Designing a nanobody against ClpS

The target is the ATP-dependent Clp protease adapter protein ClpS from Chloroflexota, and the sequence used may be just one domain of it. The binder is a 117-residue nanobody (VHH). Every structure and outcome here is a computed prediction, and none comes from an assay.

Target sequence: MSASDVWHETDTGRETGTDFDEAIEPRVKVFIHNDDVTPYDFVVIILQRFFGLNLLQAEHVTYIAHVSGRAYVTTLPKSEAEKRVGQAHFAAGLEGYPLTFTIEPE

Starting nanobody: DVQLVESGGGVVQPGGSLRLSCVASGYTISDLSMGWYRQAPGKEREKVAHIFISGRTLYADSAKGRFTISRDESKNTVYLQMNSLRPEDTAAYYCRAFNASRAKVYWGQGTLVTVSS

This is the structural model for those sequences.
Amino acid sequence: MSASDVWHETDTGRETGTDFDEAIEPRVKVFIHNDDVTPYDFVVIILQRFFGLNLLQAEHVTYIAHVSGRAYVTTLPKSEAEKRVGQAHFAAGLEGYPLTFTIEPE
Amino acid sequence: DVQLVESGGGVVQPGGSLRLSCVASGYTISDLSMGWYRQAPGKEREKVAHIFISGRTLYADSAKGRFTISRDESKNTVYLQMNSLRPEDTAAYYCRAFNASRAKVYWGQGTLVTVSS
């Protein structure tokens, strides 16, 4: 049930930010944080769908988050990172999962 | 289209061992991300162990060092070897599979494990 709801909600369209000049926008690091509730396969699909990781990358990030408490996901322009983090938080929230991403300066 | 049937549950004394099996049909397990969950009476279902398509494994803290997840592709089966069982391990154990290409989650019907004190 839960993962199919995420699949129906994900990737309604990749937006290209036209309100900002990406050439001058600061880049930020995105981190994912471990929790005891979110299924591992859900984490993998979120990483692939919203952050463009391939399967092996997503599995690796999931593993590191589990053993270390958090893991680096990717580096993106700030506005793009905020958008994708928001999408990921919304998708997790629909399932009731406490999955959390944070943004840090590069 | 994917069906999962668990077996191997039963009653065992503390310190004992059981091996759970989850036989999949309708799809090849080499293409599925699979795991074991458990639900004790009055509690929420919790993660126990997971095996990724890559073969990498993860374990909940409560299972680490005592339980081993593995798979046998020739039998289309995922196993949970449970050693050093404790009364706290008493629960219904469920197999979960995720088909990434179809974005579909599947659950088995569960197998009951009782660790009698």
């Amino acid at each position: 049930m839960s993962a199919s709801d995420v699949w129906h909600e994900t990737d309604t369209g990749r937006e290209t930010g036209t309100d900002f000049d990406e050439a001058i926008e600061p880049r930020v690091k995105v981190f994912i944080h471990n929790d005891d509730v979110t299924p591992y396969d859900f984490v993998v699909i979120i990483l692939q769908r919203f952050f463009g990781l391939n399967l092996l990358q997503a599995e690796h990030v999931t593993y590191i988050a589990h053993v270390s408490g958090r893991a680096y996901v990717t580096t993106l322009p700030k506005s793009e990172a905020e958008k994708r983090v928001g999408q990921a938080h919304f998708a997790a929230g629909l399932e009731g999962y406490p999955l959390t991403f944070t943004i840090e300066p590069e | 289209d994917v069906q999962l049937v668990e077996s191997g549950g039963g009653v065992v004394q503390p310190g004992g061992s059981l091996r759970l099996s989850c036989v999949a049909s309708g799809y090849t397990i080499s293409d599925l991300s699979m795991g074991w969950y458990r639900q004790a009476p009055g509690k929420e279902r919790e993660k126990v162990a997971h095996i990724f398509i890559s073969g990498r494994t993860l374990y909940a803290d409560s299972a680490k060092g005592r339980f081993t997840i593995s798979r046998d592709e020739s039998k289309n089966t995922v196993y949970l070897q449970m050693n050093s069982l404790r009364p706290e391990d008493t629960a219904a154990y469920y197999c979960r599979a995720f088909n990434a290409s179809r974005a579909k989650v599947y659950w088995g019907q569960g197998t009951l494990v009782t660790v009698s004190s």

The site takes in a target loop from D35 to P39 and helical residues from Y40 to R49 and from L55 to H66. The starting nanobody meets it with CDR2, CDR3 and the framework residue K47, numbered sequentially along the chain and not by an antibody scheme. Each variant makes one change to the template, the best design so far.

What does R96Y do in CDR3? It brings a large predicted loss, and the starting design remains the template. The binder's R96 lies against the target's P39 and forms a salt bridge with its D41. Tyrosine has no positive charge to offer that aspartate, which may be part of why the variant cannot be placed reliably on the target.

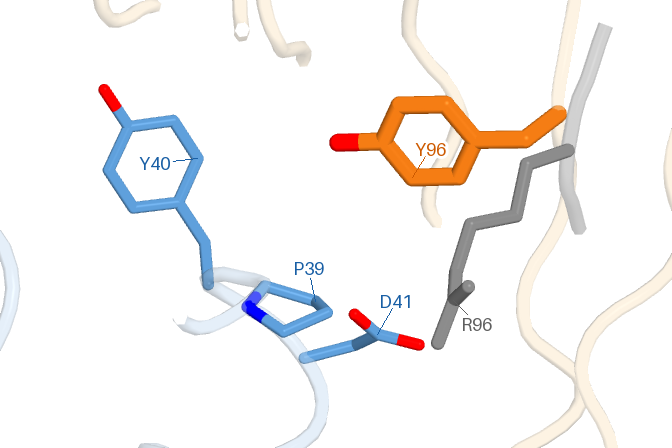
R96Y beside the target's P39, Y40 and D41, with the old side chain in gray, the new one in orange and target residues in blue. Dashes in these pictures mark polar contacts in a single prediction; a bond that most other predictions lack is treated as absent in the text.

How does L58I fare in CDR2? It scores above the template in the prediction and takes its place. Leucine and isoleucine both rest against the target's Y40, Y63 and H66, so the contacts alone do not explain the gain. Isoleucine is equally large and nonpolar but branches closer to the backbone, a shape that may fit these rings better.

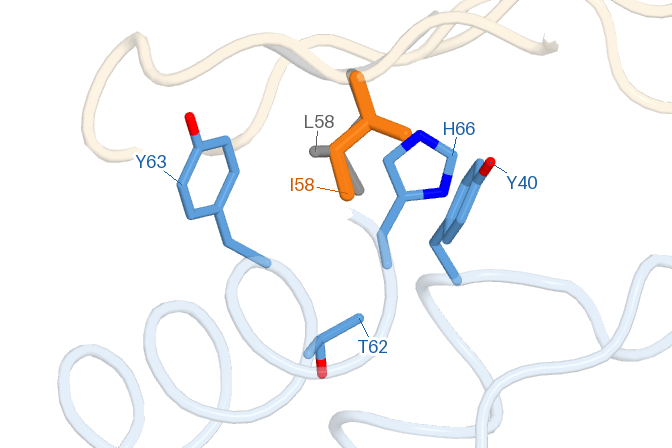
L58I with the target's Y40, T62, Y63 and H66.

What about R56N, also in CDR2? The predicted effect is negative, and the change is dropped. In the template, R56 hydrogen-bonds to the target's H60 and leans on its Y63, whereas the shorter asparagine only grazes its E59. The binder's H50 gains contact with the target's D41, but F52 loses the target's T62, and the backbones of I53 and S54 lose their hydrogen bonds to E59. Giving up the Y63 contact may unsettle the wider loop.

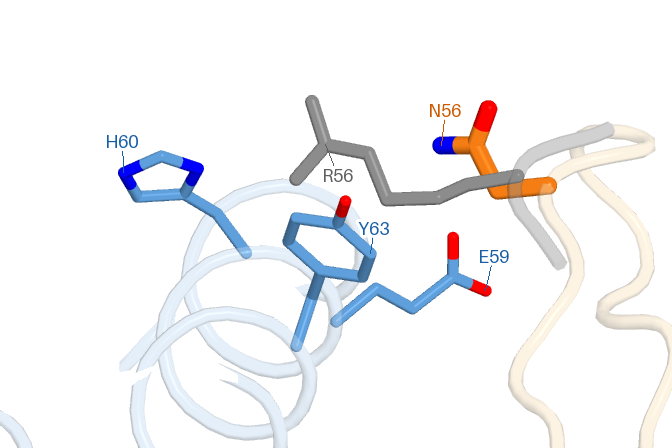
R56N with the target's E59, H60 and Y63.

How does the binder respond to I58Y? It ranks far worse in the prediction, so isoleucine stays. I58 sits among the target's Y40, Y63 and H66, and with tyrosine there the model finds no dependable binding arrangement. Aromatic rings often stack well together, but this space may be too tight for another.

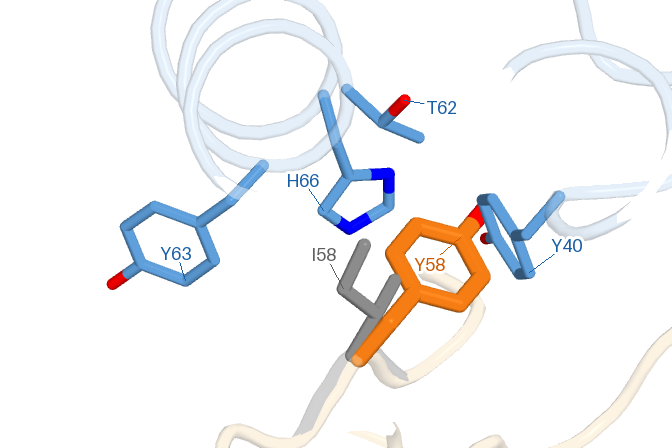
I58Y, laid onto the earlier design's pose, with the target's Y40, T62, Y63 and H66.

What follows from R56I? This variant comes out ahead in the prediction and becomes the template, carrying L58I with it. Isoleucine gives up arginine's hydrogen bond to the target's H60 but keeps the contact with its Y63, and the binder's F52 now rests on the target's V44, as it did at the start. Taken with the asparagine result, this suggests that nonpolar cover for Y63 matters more than a polar group here.

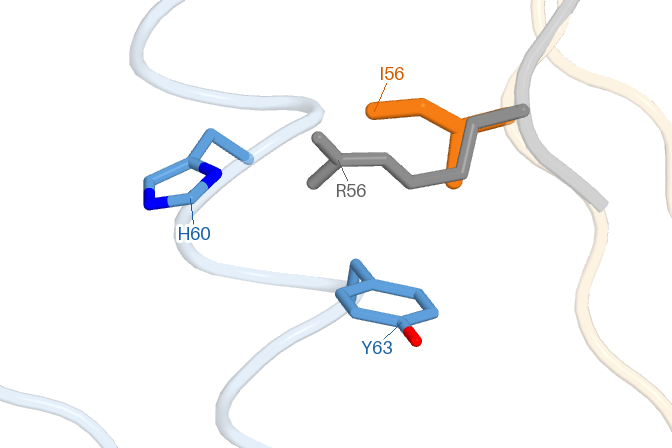
R56I with the target's H60 and Y63.

What is the effect of A103V in CDR3? The predicted ranking is about level, and the template keeps alanine. Both side chains only brush the target's R49, so valine's extra methyl groups apparently find little to engage.

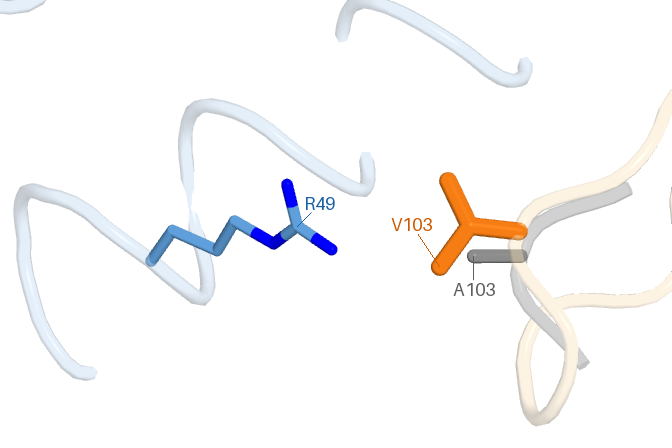
A103V with the target's R49.

And R102T, next door? The prediction is essentially unchanged, and the change is not kept. Neither arginine nor threonine holds a lasting contact with the target, which probably explains why length and charge can be removed at so little cost.

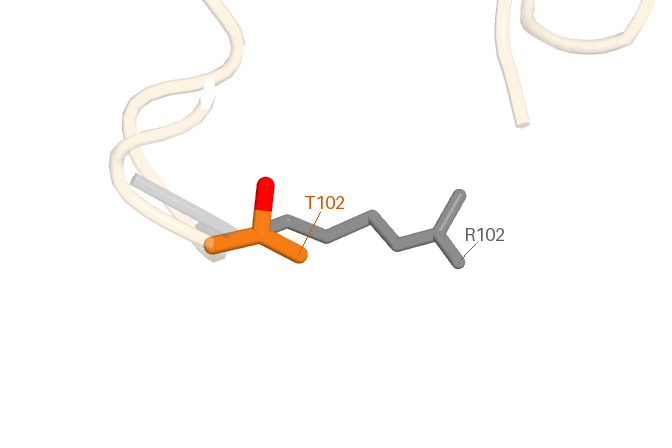
R102T, with no target residue near enough to be drawn.

What happens with F52I in CDR2? The predicted loss is large, and phenylalanine is retained. Its ring lies against the target's Y40, V44, E59 and T62, bridging the two helical stretches of the site. With isoleucine, the modelled complex becomes uncertain. Being nonpolar seems insufficient here, perhaps because a smaller, branched side chain cannot fill the space of a flat ring.

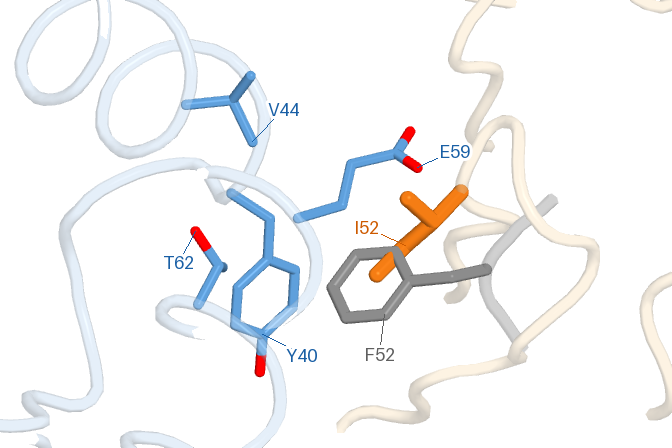
F52I with the target's Y40, V44, E59 and T62.

Where does I58F rank? It falls far behind in the prediction and is set aside. In the current template, I58 touches the target's T62 as well as its Y40, Y63 and H66, while the phenylalanine variant has no trustworthy placement. Phenylalanine lacks tyrosine's hydroxyl, so the bulk or shape of the ring is the likelier problem for both.

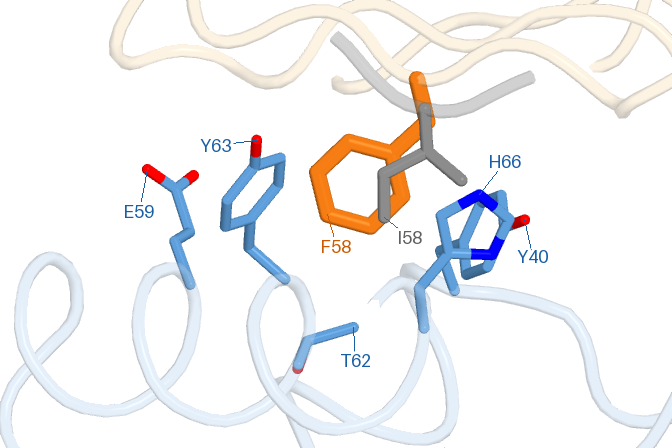
I58F with the target's Y40, E59, T62, Y63 and H66.

What does I58E do at the same position? Its predicted effect is strongly negative, and the template stands. The model cannot say with confidence how this variant would sit. Glutamate would bring a negative charge to where isoleucine nestles among the target's Y40, T62, Y63 and H66, and shielding a charge from water is usually costly.

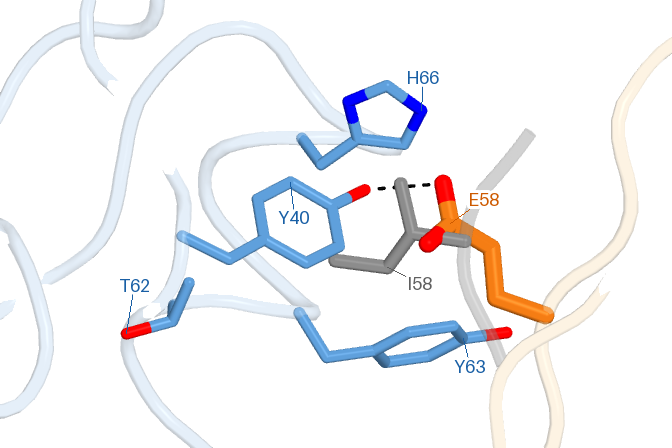
I58E with the target's Y40, T62, Y63 and H66.

How does I58T compare? It scores far below the template in the prediction and is not adopted. Threonine branches as isoleucine does, but it is smaller and carries a hydroxyl, and no reliable complex emerges. Branching alone therefore seems insufficient, and the target's Y40, T62, Y63 and H66 appear to need the nonpolar volume of leucine or isoleucine.

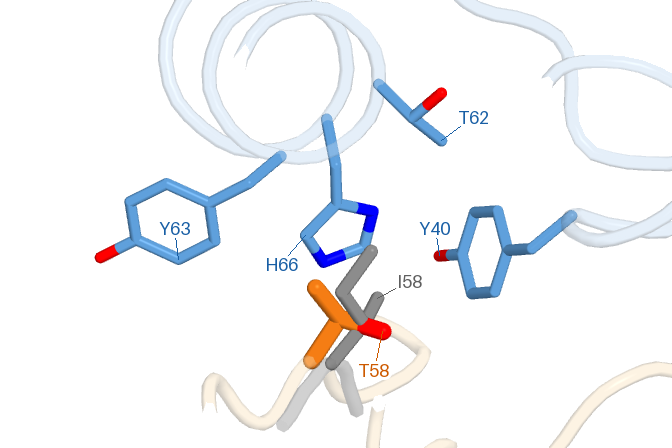
I58T with the target's Y40, T62, Y63 and H66.

What comes of R96K in CDR3? It is a predicted loss, so arginine remains. Lysine keeps the salt bridge to the target's D41 but loses the contact with its P39. The binder's K47 also loses its hydrogen bond to the target's D35 backbone and its contacts against D36 and T38. Charge appears to be only part of arginine's role, and its broad, flat tip may help seat the binder along this loop.

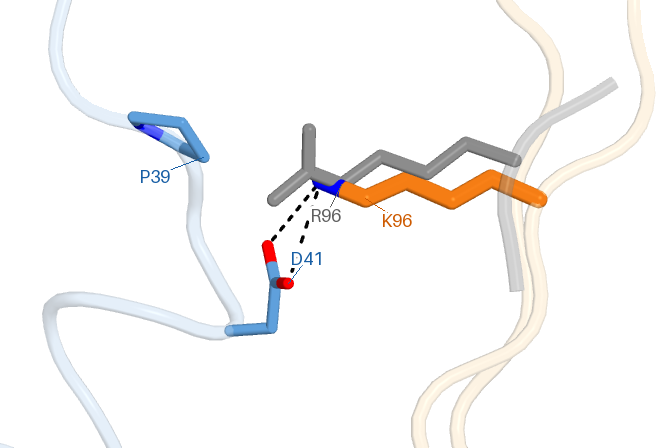
R96K with the target's P39 and D41.

How does S54D fare in CDR2? It ranks far worse in the prediction and is discarded. The binder's S54 hydrogen-bonds to the target's E59 through both its backbone and its hydroxyl. Aspartate would replace that hydroxyl donor with a negative charge beside a glutamate, and repulsion is a plausible reason why the variant finds no convincing position.

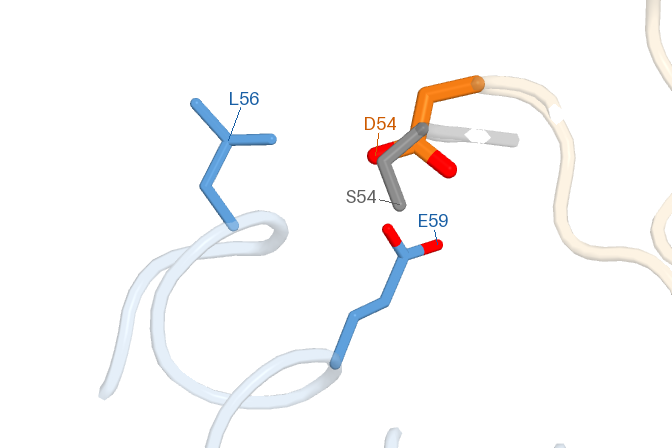
S54D with the target's L56 and E59.

What does I58Y do now that the template carries R56I? The predicted loss is again large, and I58 stays. Isoleucine's contacts with the target's Y40, T62, Y63 and H66 give way to an uncertain arrangement. The neighboring change has evidently not made the position more welcoming to a ring.

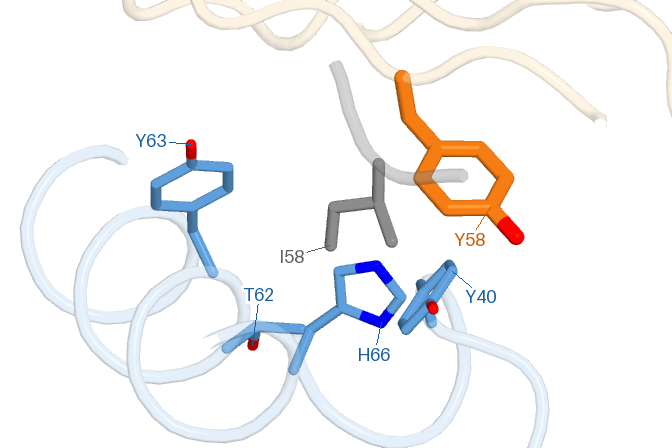
I58Y with the target's Y40, T62, Y63 and H66.

What about F52N? It comes out far behind in the prediction, leaving the template as it is. Asparagine hydrogen-bonds to the target's E59 but gives up the ring's packing against Y40, V44, E59 and T62, and the binder's I53 and S54 lose their own hydrogen bonds to E59. New contacts appear along the target's loop: binder Y37 with P39, binder E44 with V37, and a backbone hydrogen bond from binder K47 to D36. The nanobody seems to shift toward that loop without making up for what CDR2 loses.

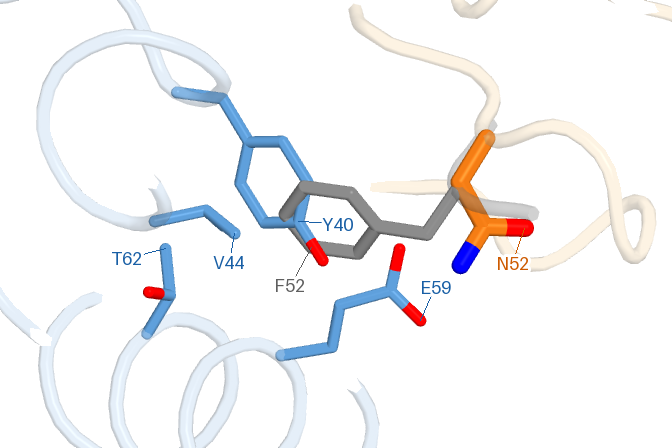
F52N with the target's Y40, V44, E59 and T62.

What is the result of I56V? It scores below the template in the prediction, so isoleucine is kept. Both residues touch the target's Y63, and the contacts show no difference. Valine is one carbon shorter and may simply cover less of the ring.

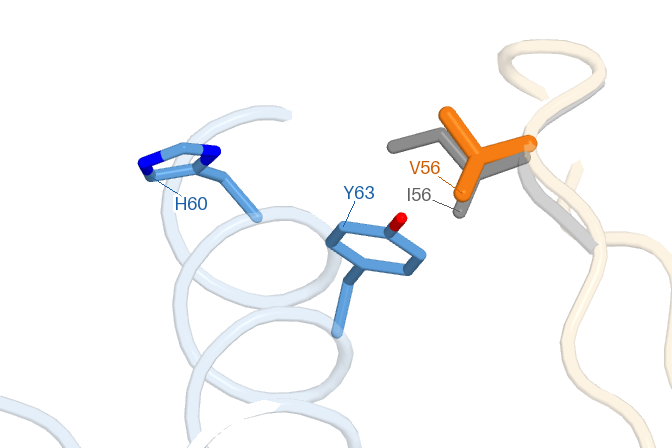
I56V with the target's H60 and Y63.

How does F52Y rank? The predicted effect is strongly negative, and F52 remains. Tyrosine keeps the contacts with the target's Y40, V44, E59 and T62 and even adds a hydrogen bond to the backbone of Y40, so the contacts do not account for the loss. The hydroxyl may crowd a snug space, or cost more to strip of water than its bond repays.

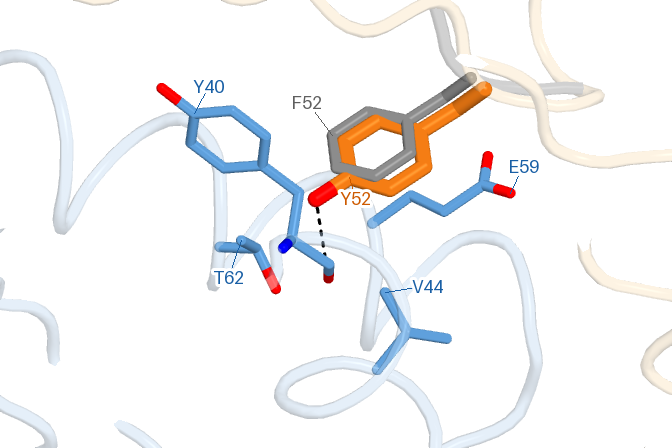
F52Y with the target's Y40, V44, E59 and T62.

What does F98M do in CDR3? It yields a predicted gain and becomes the template. Methionine lies against the target's D41 and I45, as phenylalanine does. In addition, the binder's H50 now touches D41 and its A103 touches I45. A flexible nonpolar side chain may let the nanobody settle closer to this helix than the rigid ring allows.

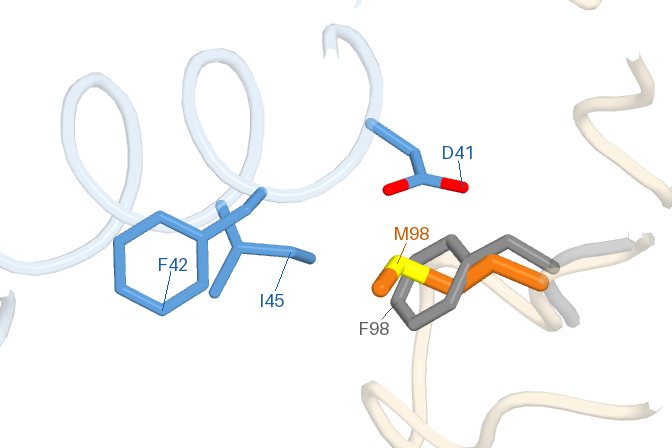
F98M with the target's D41, F42 and I45.

Which design is best overall? It is the one combining L58I, R56I and F98M. In the prediction it ranks far better than the starting nanobody, and its interface is modelled with confidence.

Final nanobody: DVQLVESGGGVVQPGGSLRLSCVASGYTISDLSMGWYRQAPGKEREKVAHIFISGITIYADSAKGRFTISRDESKNTVYLQMNSLRPEDTAAYYCRAMNASRAKVYWGQGTLVTVSS

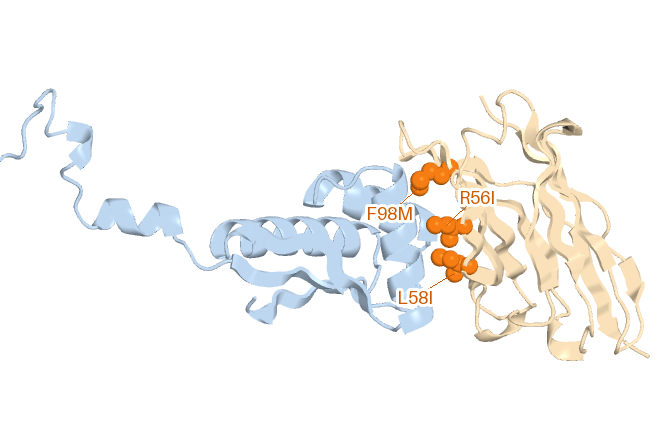
The whole final complex, with the target in pale blue, the binder in pale orange and the side chains that differ from the start as orange spheres.

What does this target want from a binder? The predictions favor closely fitted nonpolar side chains in CDR2: phenylalanine at 52 against the target's Y40, V44, E59 and T62, isoleucine at 58 among its Y40, T62, Y63 and H66, and isoleucine at 56 over its Y63. They also favor serine at 54 to hydrogen-bond with the target's E59. In CDR3 they prefer arginine at 96, which engages both the target's D41 and P39, and methionine at 98 against its D41 and I45. The binder's K47, H50, I53 and Y59 also contribute to the modelled interface, though no variant tests them, while the changes tried at 102 and 103 make little difference.

The predictions weigh against aromatic, acidic or small polar residues at 58, asparagine or valine at 56, a negative charge at 54, and tyrosine or lysine at 96. At 52 they disfavor both losing the ring and adding a hydroxyl to it. Even close chemical relatives rank differently on this site, and an added hydrogen bond does not guarantee a predicted gain.